# Engineering a minibinder against a carbonic anhydrase

The target is a carbonic anhydrase from the Parcubacteria group.

Target sequence: MAHHCSTLVLHCIDFRFGKTIKEYLEGKGLLGDADIVAVAGGAKNIADPKFPSDTEFLLRQIDTSKQLHDIHHVVLMNHTDCGAYGGRAAFPDAAAERARLCADLRKAALVIQTYNPRLEVSLSLAVIDGETVRIEEIE

Starting binder sequence: NEEARKFKDNIEAALKKRGIEVSASFEPPPDFSKEEIKKLAESGDIKEALKFIRVKVVSNGKFDEEMQEVLGILAALLFRETGPFVLTIRVKN

This is the structural model for those sequences.
């Protein structure tokens, strides 16, 4: 059994997205090749921390994955209707919600890459679309 | 301090990847005694400590406001290792 993996994936604990996230990671070849960190609010804890220690804890998890498993890539995933943001109702429309979620993903990536310039960061958004959930890759 | 040096090197490297050449330097903040610094470090009060961390950007043009916020977040983490400081970022032409 290999003791290295390529990637750490950071996403929210929200149970509604669990199956879709797992299927997405499987399609990317990451099941069995990624460390998983699930925390309430996901990347918000890095982009807009309530306490500096929230960010420190997550950066320490990334450091641990690099030290133990030699990761070089981090996937950040936020999702729509996130309770840590106050849910969909906290936004005037879906576009405003998406804009905030994506801005936080980009800011968290910048924090991570400034913290360790050798890490690559990819961004994704899990979106409730009617009765389904889909994953979008963000630029 | 070795943690401060690593932080400086990482900042310079990260900004270079964005096409921005900078020089980072740390300065002690004015007017704090050893006792004040020790008290702050022992309290664990990060919100109070943030009053004594400045990220100062010296640039001929606009510096990315988002990057300045990012540096503030990371500088707050460094405070726990070093105590109060001023971090000055000088953007090179």
């Amino acid at each position: 059994m290999a003791h290295h993996c390529s990637t750490l994936v950071l996403h929210c604990i929200d149970f509604r997205f669990g199956k879709t996230i797992k299927e997405y990671l499987e399609g990317k070849g990451l099941l069995g090749d990624a460390d998983i960190v699930a925390v309430a609010g996901g990347a918000k804890n890095i982009a807009d921390p309530k306490f500096p220690s929230d960010t420190e804890f997550l950066l320490r998890q990334i450091d641990t994955s690099k030290q133990l498993h030699d990761i070089h890539h981090v996937v950040l995933m936020n999702h729509t209707d996130c309770g840590a943001y106050g849910g969909r109702a906290a936004f005037p429309d879906a576009a405003a919600e998406r804009a905030r979620l994506c801005a936080d993903l980009r800011k968290a990536a910048l924090v991570i890459q400034t913290y360790n310039p050798r890490l690559e960061v990819s961004l994704s958004l899990a979106v409730i679309d009617g009765e389904t959930v889909r994953i979008e890759e963000i630029e | 301090n070795e943690e401060a040096r690593k932080f400086k090197d990482n900042i310079e490297a990260a900004l270079k990847k964005r096409g921005i050449e900078v020089s980072a330097s740390f300065e002690p903040p004015p007017d704090f005694s050893k006792e004040e610094i020790k008290k702050l470090a022992e309290s664990g009060d990060i919100k109070e400590a943030l009053k004594f961390i400045r990220v100062k950007v010296v640039s001929n043009g606009k510096f990315d406001e988002e990057m300045q916020e990012v540096l503030g977040i990371l500088a707050a983490l460094l405070f726990r290792e070093t105590g109060p400081f001023v971090l000055t970022i000088r953007v090179k032409n």

Nothing here was measured: all structures and effects on binding are computational predictions.

## 1. N10K/L77F

The starting design is the first reference. Its N10 hydrogen-bonds to the backbone of target Y115 and touches P117, while its L77 lies against target P52 and E56.

N10K/L77F performs about as well in silico and is not kept. Binder K10 loses the hydrogen bond, and F77 trades target P52 for L59, so losses and gains may offset each other.

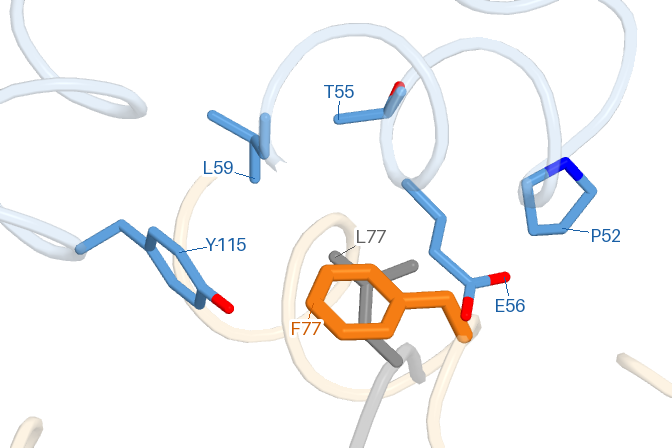
L77F near target P52, E56 and L59, with the old side chain gray, the new one orange and target residues blue. The close-ups each come from a single predicted structure, whose polar contacts are dashed; the description keeps to bonds found in a majority of the models.

## 2. N10G/E69F/L74M

Along with N10, this variant replaces binder E69, which forms a salt bridge with target K107, and binder L74, which nestles against target V111, T114 and Y115.

It underperforms the reference in silico and cannot be placed reliably on the target. Phenylalanine cannot form the salt bridge, and glycine may loosen helix 1, but no mutation can be singled out.

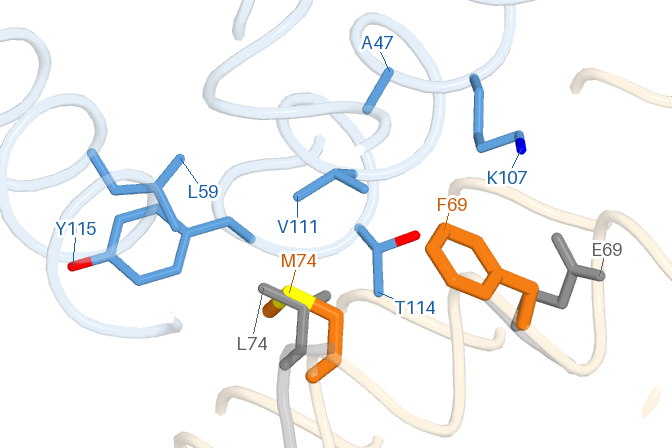
L74M and E69F with target K107, V111, T114 and Y115.

## 3. E69R

Here only the binder's salt-bridge partner for target K107 changes.

E69R underperforms in silico. No dependable binding geometry emerges, but the likely cause is that an attractive charge pair becomes two neighboring positive charges.

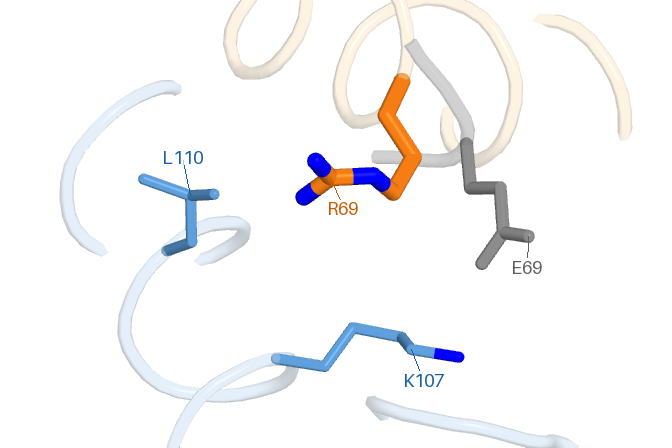
E69R beside target K107 and L110.

## 4. L74F

Binder L74, on helix 4, occupies the largely nonpolar patch formed by target V111, T114 and Y115.

With phenylalanine there, the design underperforms in silico, and its placement is uncertain. A rigid ring may fit the patch less well than leucine does.

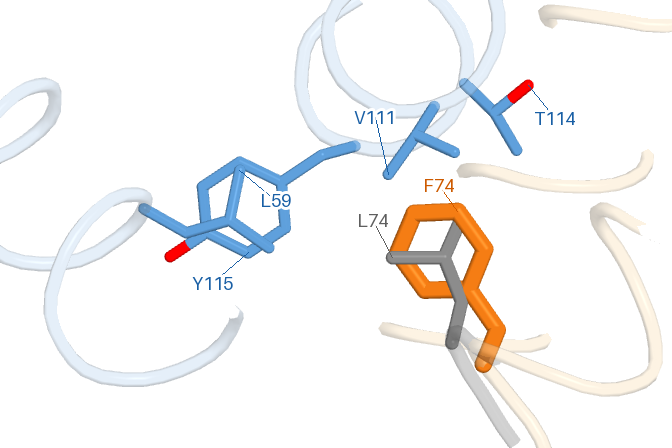
L74F among target L59, V111, T114 and Y115.

## 5. K17R

Binder K17 rests against target P117 and hydrogen-bonds to its backbone.

K17R roughly matches the reference in silico and is not adopted. Arginine keeps the charge and can also donate hydrogen bonds, though the modelled complex is too uncertain to show whether the contact survives.

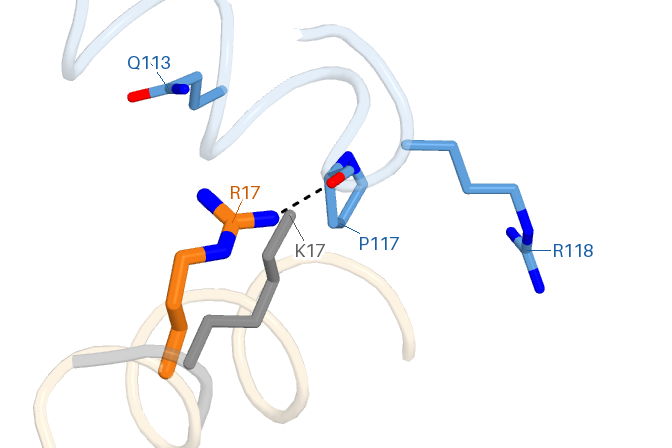
K17R near target Q113, P117 and R118.

## 6. N1G/A13E

Binder N1, at the chain's tip, has no persistent target contact. A13, on helix 1, touches target P117.

This variant outperforms the reference by a wide margin in silico and replaces it. Binder E13 keeps the proline contact and adds a salt bridge to target R118. Elsewhere, binder V70 gains target T114, and binder L77 loses target P52. The new charge pair is the likeliest explanation, although N1G is not tested separately.

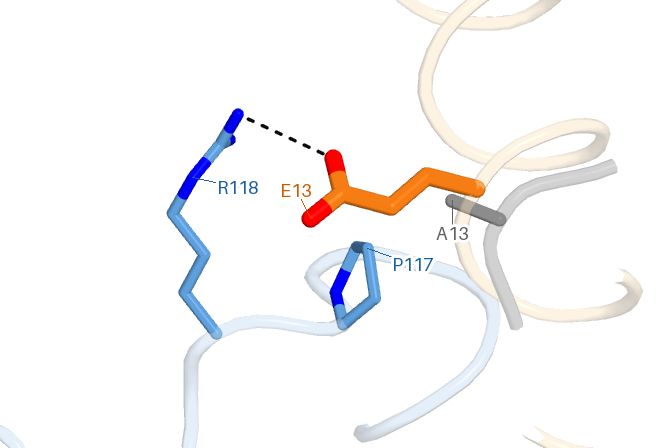
A13E beside target P117 and R118.

## 7. N10Y/L74I

In the N1G/A13E reference, N10 bonds to the backbone of target Y115, and L74 meets target V111, T114 and Y115.

In silico, N10Y/L74I underperforms severely, with no trustworthy model of the complex. Tyrosine may crowd the target backbone, or the β-branched isoleucine may suit the patch poorly.

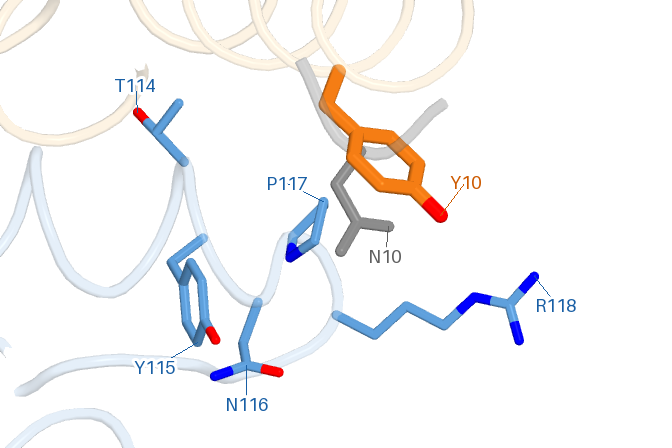
N10Y near target T114, Y115, P117 and R118.

## 8. M67V/E69P/L77F

All three mutations fall on binder helix 4, where M67, E69 and L77 contact target L110, K107 and E56, respectively.

The variant greatly underperforms in silico, and its contacts are unresolved. Proline is a plausible culprit, since it removes the charge and lacks the backbone NH that a helix uses for hydrogen bonding.

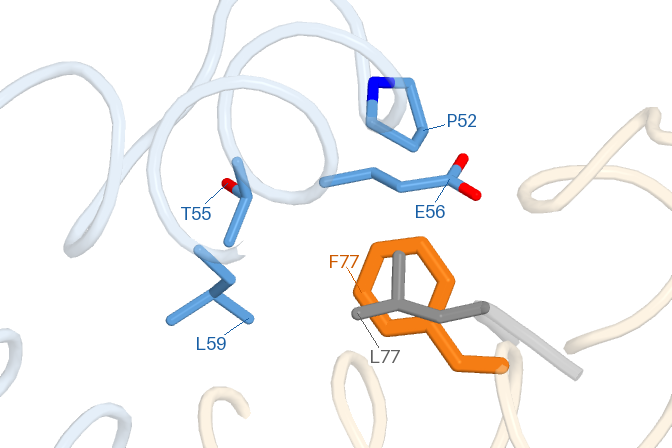
L77F with target P52, T55, E56 and L59.

## 9. E13R/E69K/L77N

Binder E13 and E69 pair with target R118 and K107, while binder L77 leans on target E56.

Together these mutations underperform heavily in silico and yield no reliable arrangement. Both salt bridges give way to like charges, so repulsion probably contributes.

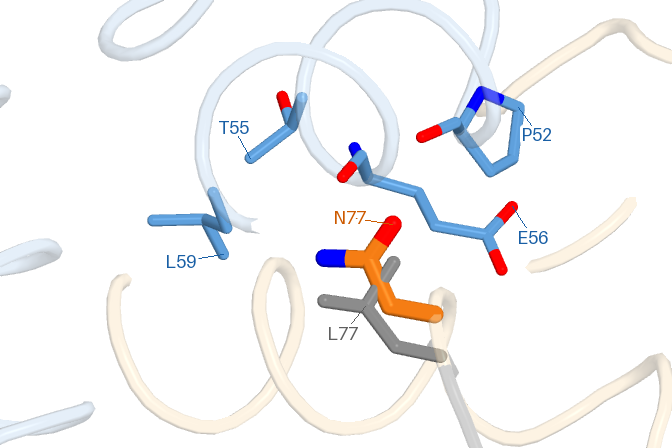
L77N with target P52, T55, E56 and L59.

## 10. R18I/V70W

Binder R18 only grazes target L110, whereas binder V70 sits among target L110, V111 and T114.

R18I/V70W strongly underperforms the reference in silico. Its position on the target is unclear, but tryptophan may be too large for the space that valine fills.

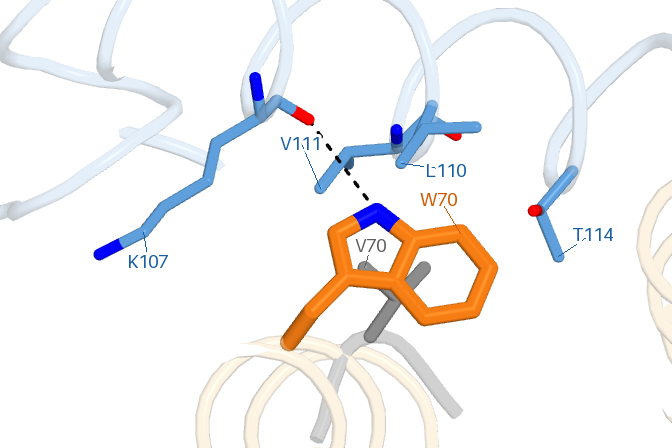
V70W facing target K107, L110, V111 and T114.

## 11. V70I/L71M

This variant adds one carbon to binder V70, opposite target L110, V111 and T114. It also replaces binder L71, which brushes target T114.

The pair underperforms by a large margin in silico, without a well-defined complex. Position 70 may have little room to spare, or L71M may disturb the binder's own packing.

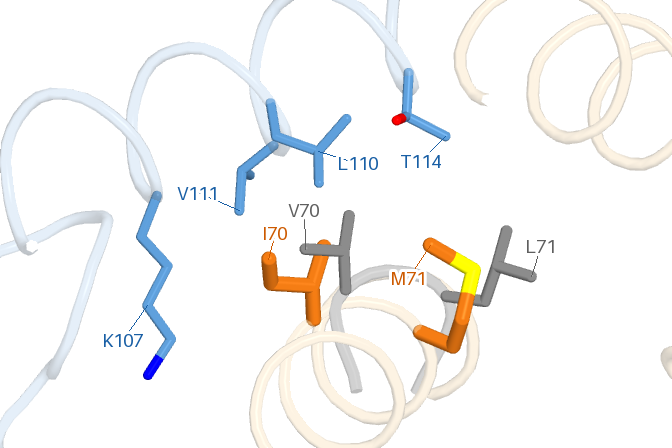
V70I and L71M near target L110, V111 and T114.

## 12. A14V/V70L/L71I

Binder A14 lies against target T114 and P117. Binder V70 and, marginally, L71 meet the same threonine.

The variant underperforms markedly in silico and has no dependable placement. Every variant so far that enlarges V70 fares poorly, which suggests a tight fit, although each carries other mutations.

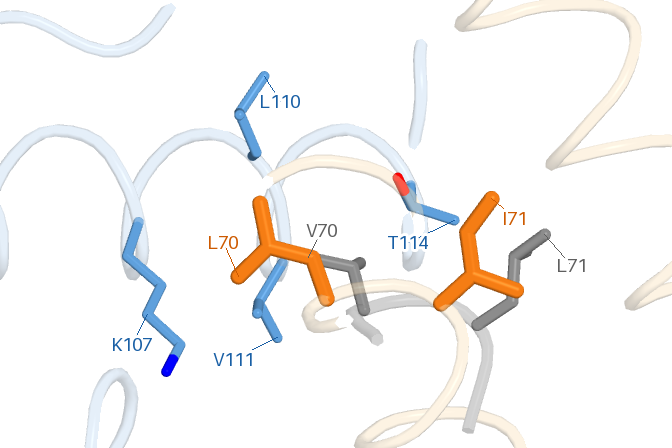
V70L and L71I near target L110, V111 and T114.

## 13. E13D

Binder E13 touches target P117 and pairs with R118. Aspartate has the same charge on a side chain one methylene shorter.

E13D sharply underperforms in silico. Binder D13 still touches the proline, but the salt bridge is gone, as is the contact of binder V70 with target T114. This position appears to need reach as well as charge, which supports A13E as the source of the gain in variant 6.

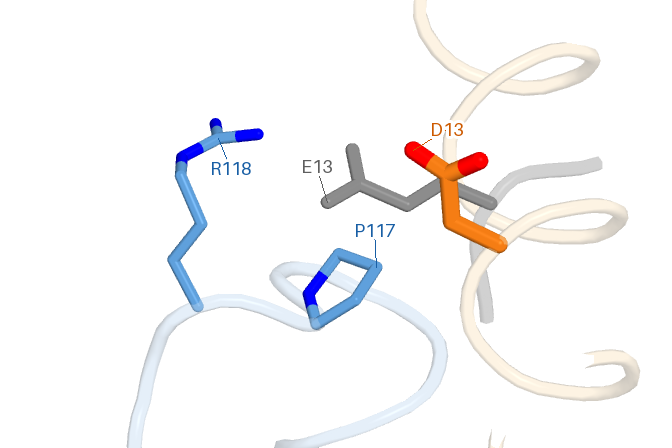
E13D beside target P117 and R118.

## 14. F79L

Binder F79 lies on helix 4 and makes no lasting contact with the target.

F79L outperforms the reference in silico and is carried forward. L79 has no stable target contact either, yet binder N10, E66 and L77 gain packing against target Y115, K107 and P52, respectively. An adjustment within the binder may be responsible, but the contacts do not establish a cause.

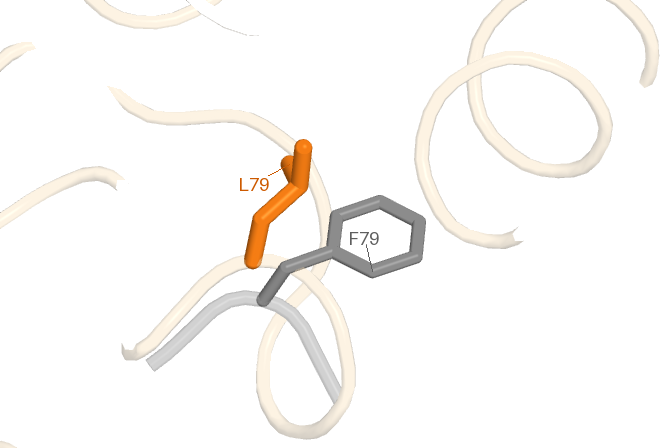
F79L, with no target residue close enough to be drawn.

## 15. N10S/I46M/G72K

Binder N10 now touches target Y115 and P117 while bonding to the Y115 backbone. Binder I46, on helix 3, meets target P52, and binder G72 has no consistent target contact.

The variant far outperforms in silico and becomes the reference. Binder S10 keeps the hydrogen bond. M46 spreads across target P49, F51 and P52, and its backbone hydrogen-bonds to that of target K50. Binder I73 and A76 also gain target P49 and P52, respectively. Flexible, unbranched methionine plausibly lets this target loop settle closer, but the gain belongs to the three mutations together.

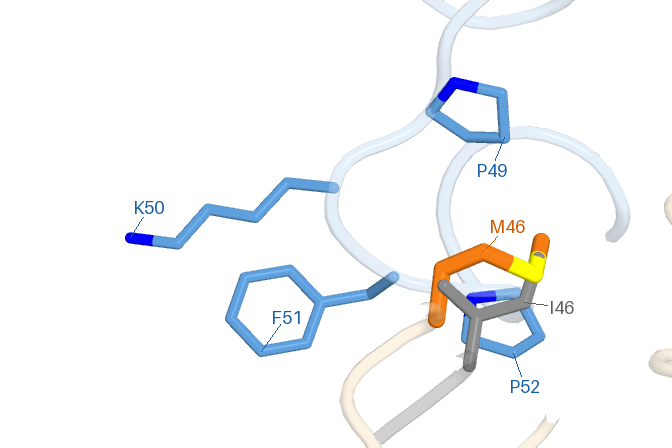
I46M beside target P49, K50, F51 and P52.

## 16. S10Q/L74F/L77Q

In the new reference, S10 bonds to the backbone of target Y115. Binder L74 covers target V111, T114 and Y115, and binder L77 contacts target P52, T55 and E56.

This combination underperforms badly in silico. Binder Q10 keeps the hydrogen bond and F74 adds target L59, while Q77 loses target T55 and binder A14 loses target P117. L74F also underperformed alone, so its wider contact need not mean a better fit. A polar glutamine at position 77 may add to the cost.

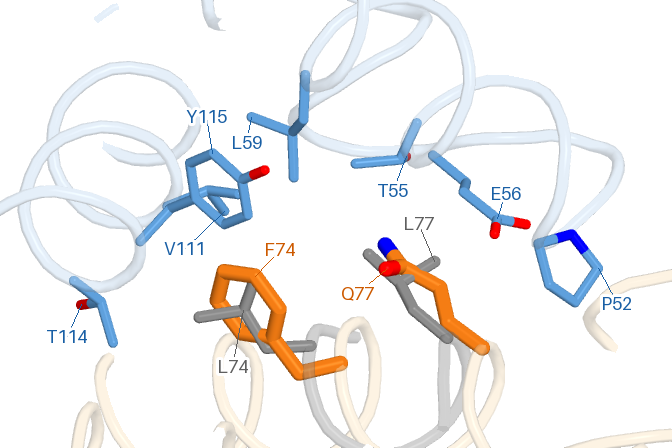
L74F and L77Q with target P52, T55, E56, L59, V111 and Y115.

## 17. G44E

Binder G44 sits in a loop at the fringe of target F51 and P52.

G44E is about level with the reference in silico and is not retained. Binder K17 and M46 gain packing against target P117 and K50, respectively. E44 itself only skims the target loop and forms no salt bridge with its K50, which may explain the lack of change.

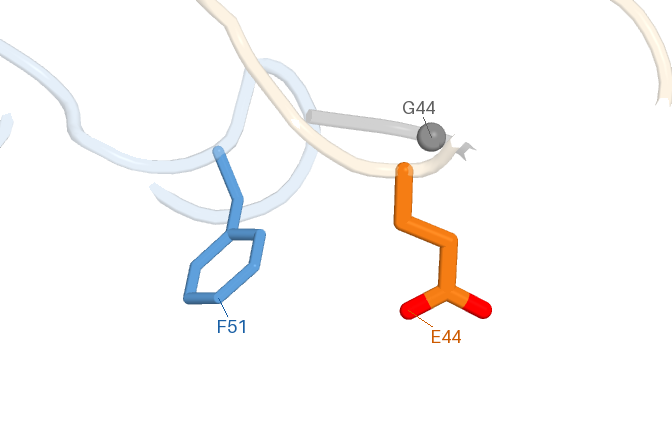
G44E near target F51.

## 18. A49L

Binder A49, on helix 3, makes only glancing contact with target P52.

A49L underperforms in silico, so the reference stands. Leucine does contact the proline more fully, and the contacts alone do not explain the loss. Its bulk may strain the surrounding fit.

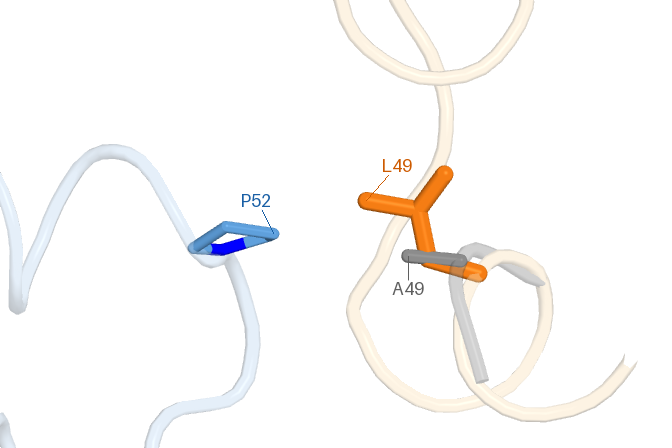
A49L beside target P52.

## The resulting design

The best design overall is variant 15, which carries N1G/N10S/A13E/I46M/G72K/F79L. It far outperforms the starting design in silico, and its interface is predicted with confidence.

Final binder sequence: GEEARKFKDSIEEALKKRGIEVSASFEPPPDFSKEEIKKLAESGDMKEALKFIRVKVVSNGKFDEEMQEVLKILAALLLRETGPFVLTIRVKN

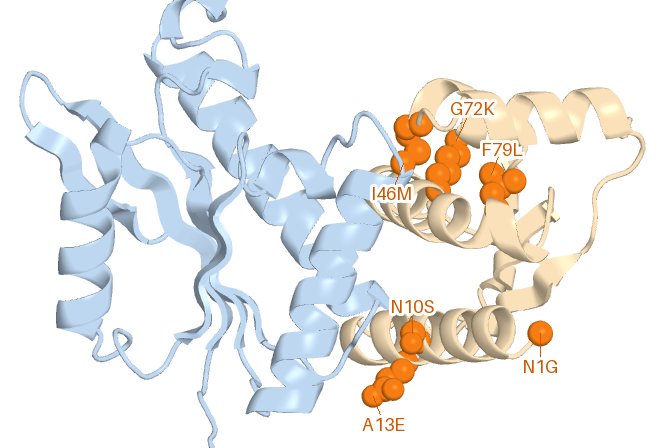
The final complex, with the target pale blue, the binder pale orange and side chains that differ from the start as orange spheres.

## What this target wants from a binder

The predictions favor glutamates at binder positions 13 and 69, opposite target R118 and K107. Single mutations support both, since shortening the first or reversing the charge of the second is costly.

They also favor closely fitted aliphatic side chains on helix 4, with V70 against target L110 and V111, and L74 against target V111, T114 and Y115. On helix 1, the best design places a small A14 against target T114 and P117, and uses the hydrogen-bond donors S10 and K17 to reach the target backbone at Y115 and P117. It covers the target loop from P49 to P52 with nonpolar M46, I73, A76 and L77, although their individual contributions are not isolated.

The predictions argue against positive charges facing target K107 or R118, phenylalanine at binder position 74 and leucine at 49. With less certainty, they disfavor enlarging V70 or putting proline in helix 4. A larger side chain can add contact without improving predicted binding, while a change outside the interface, such as F79L, can help.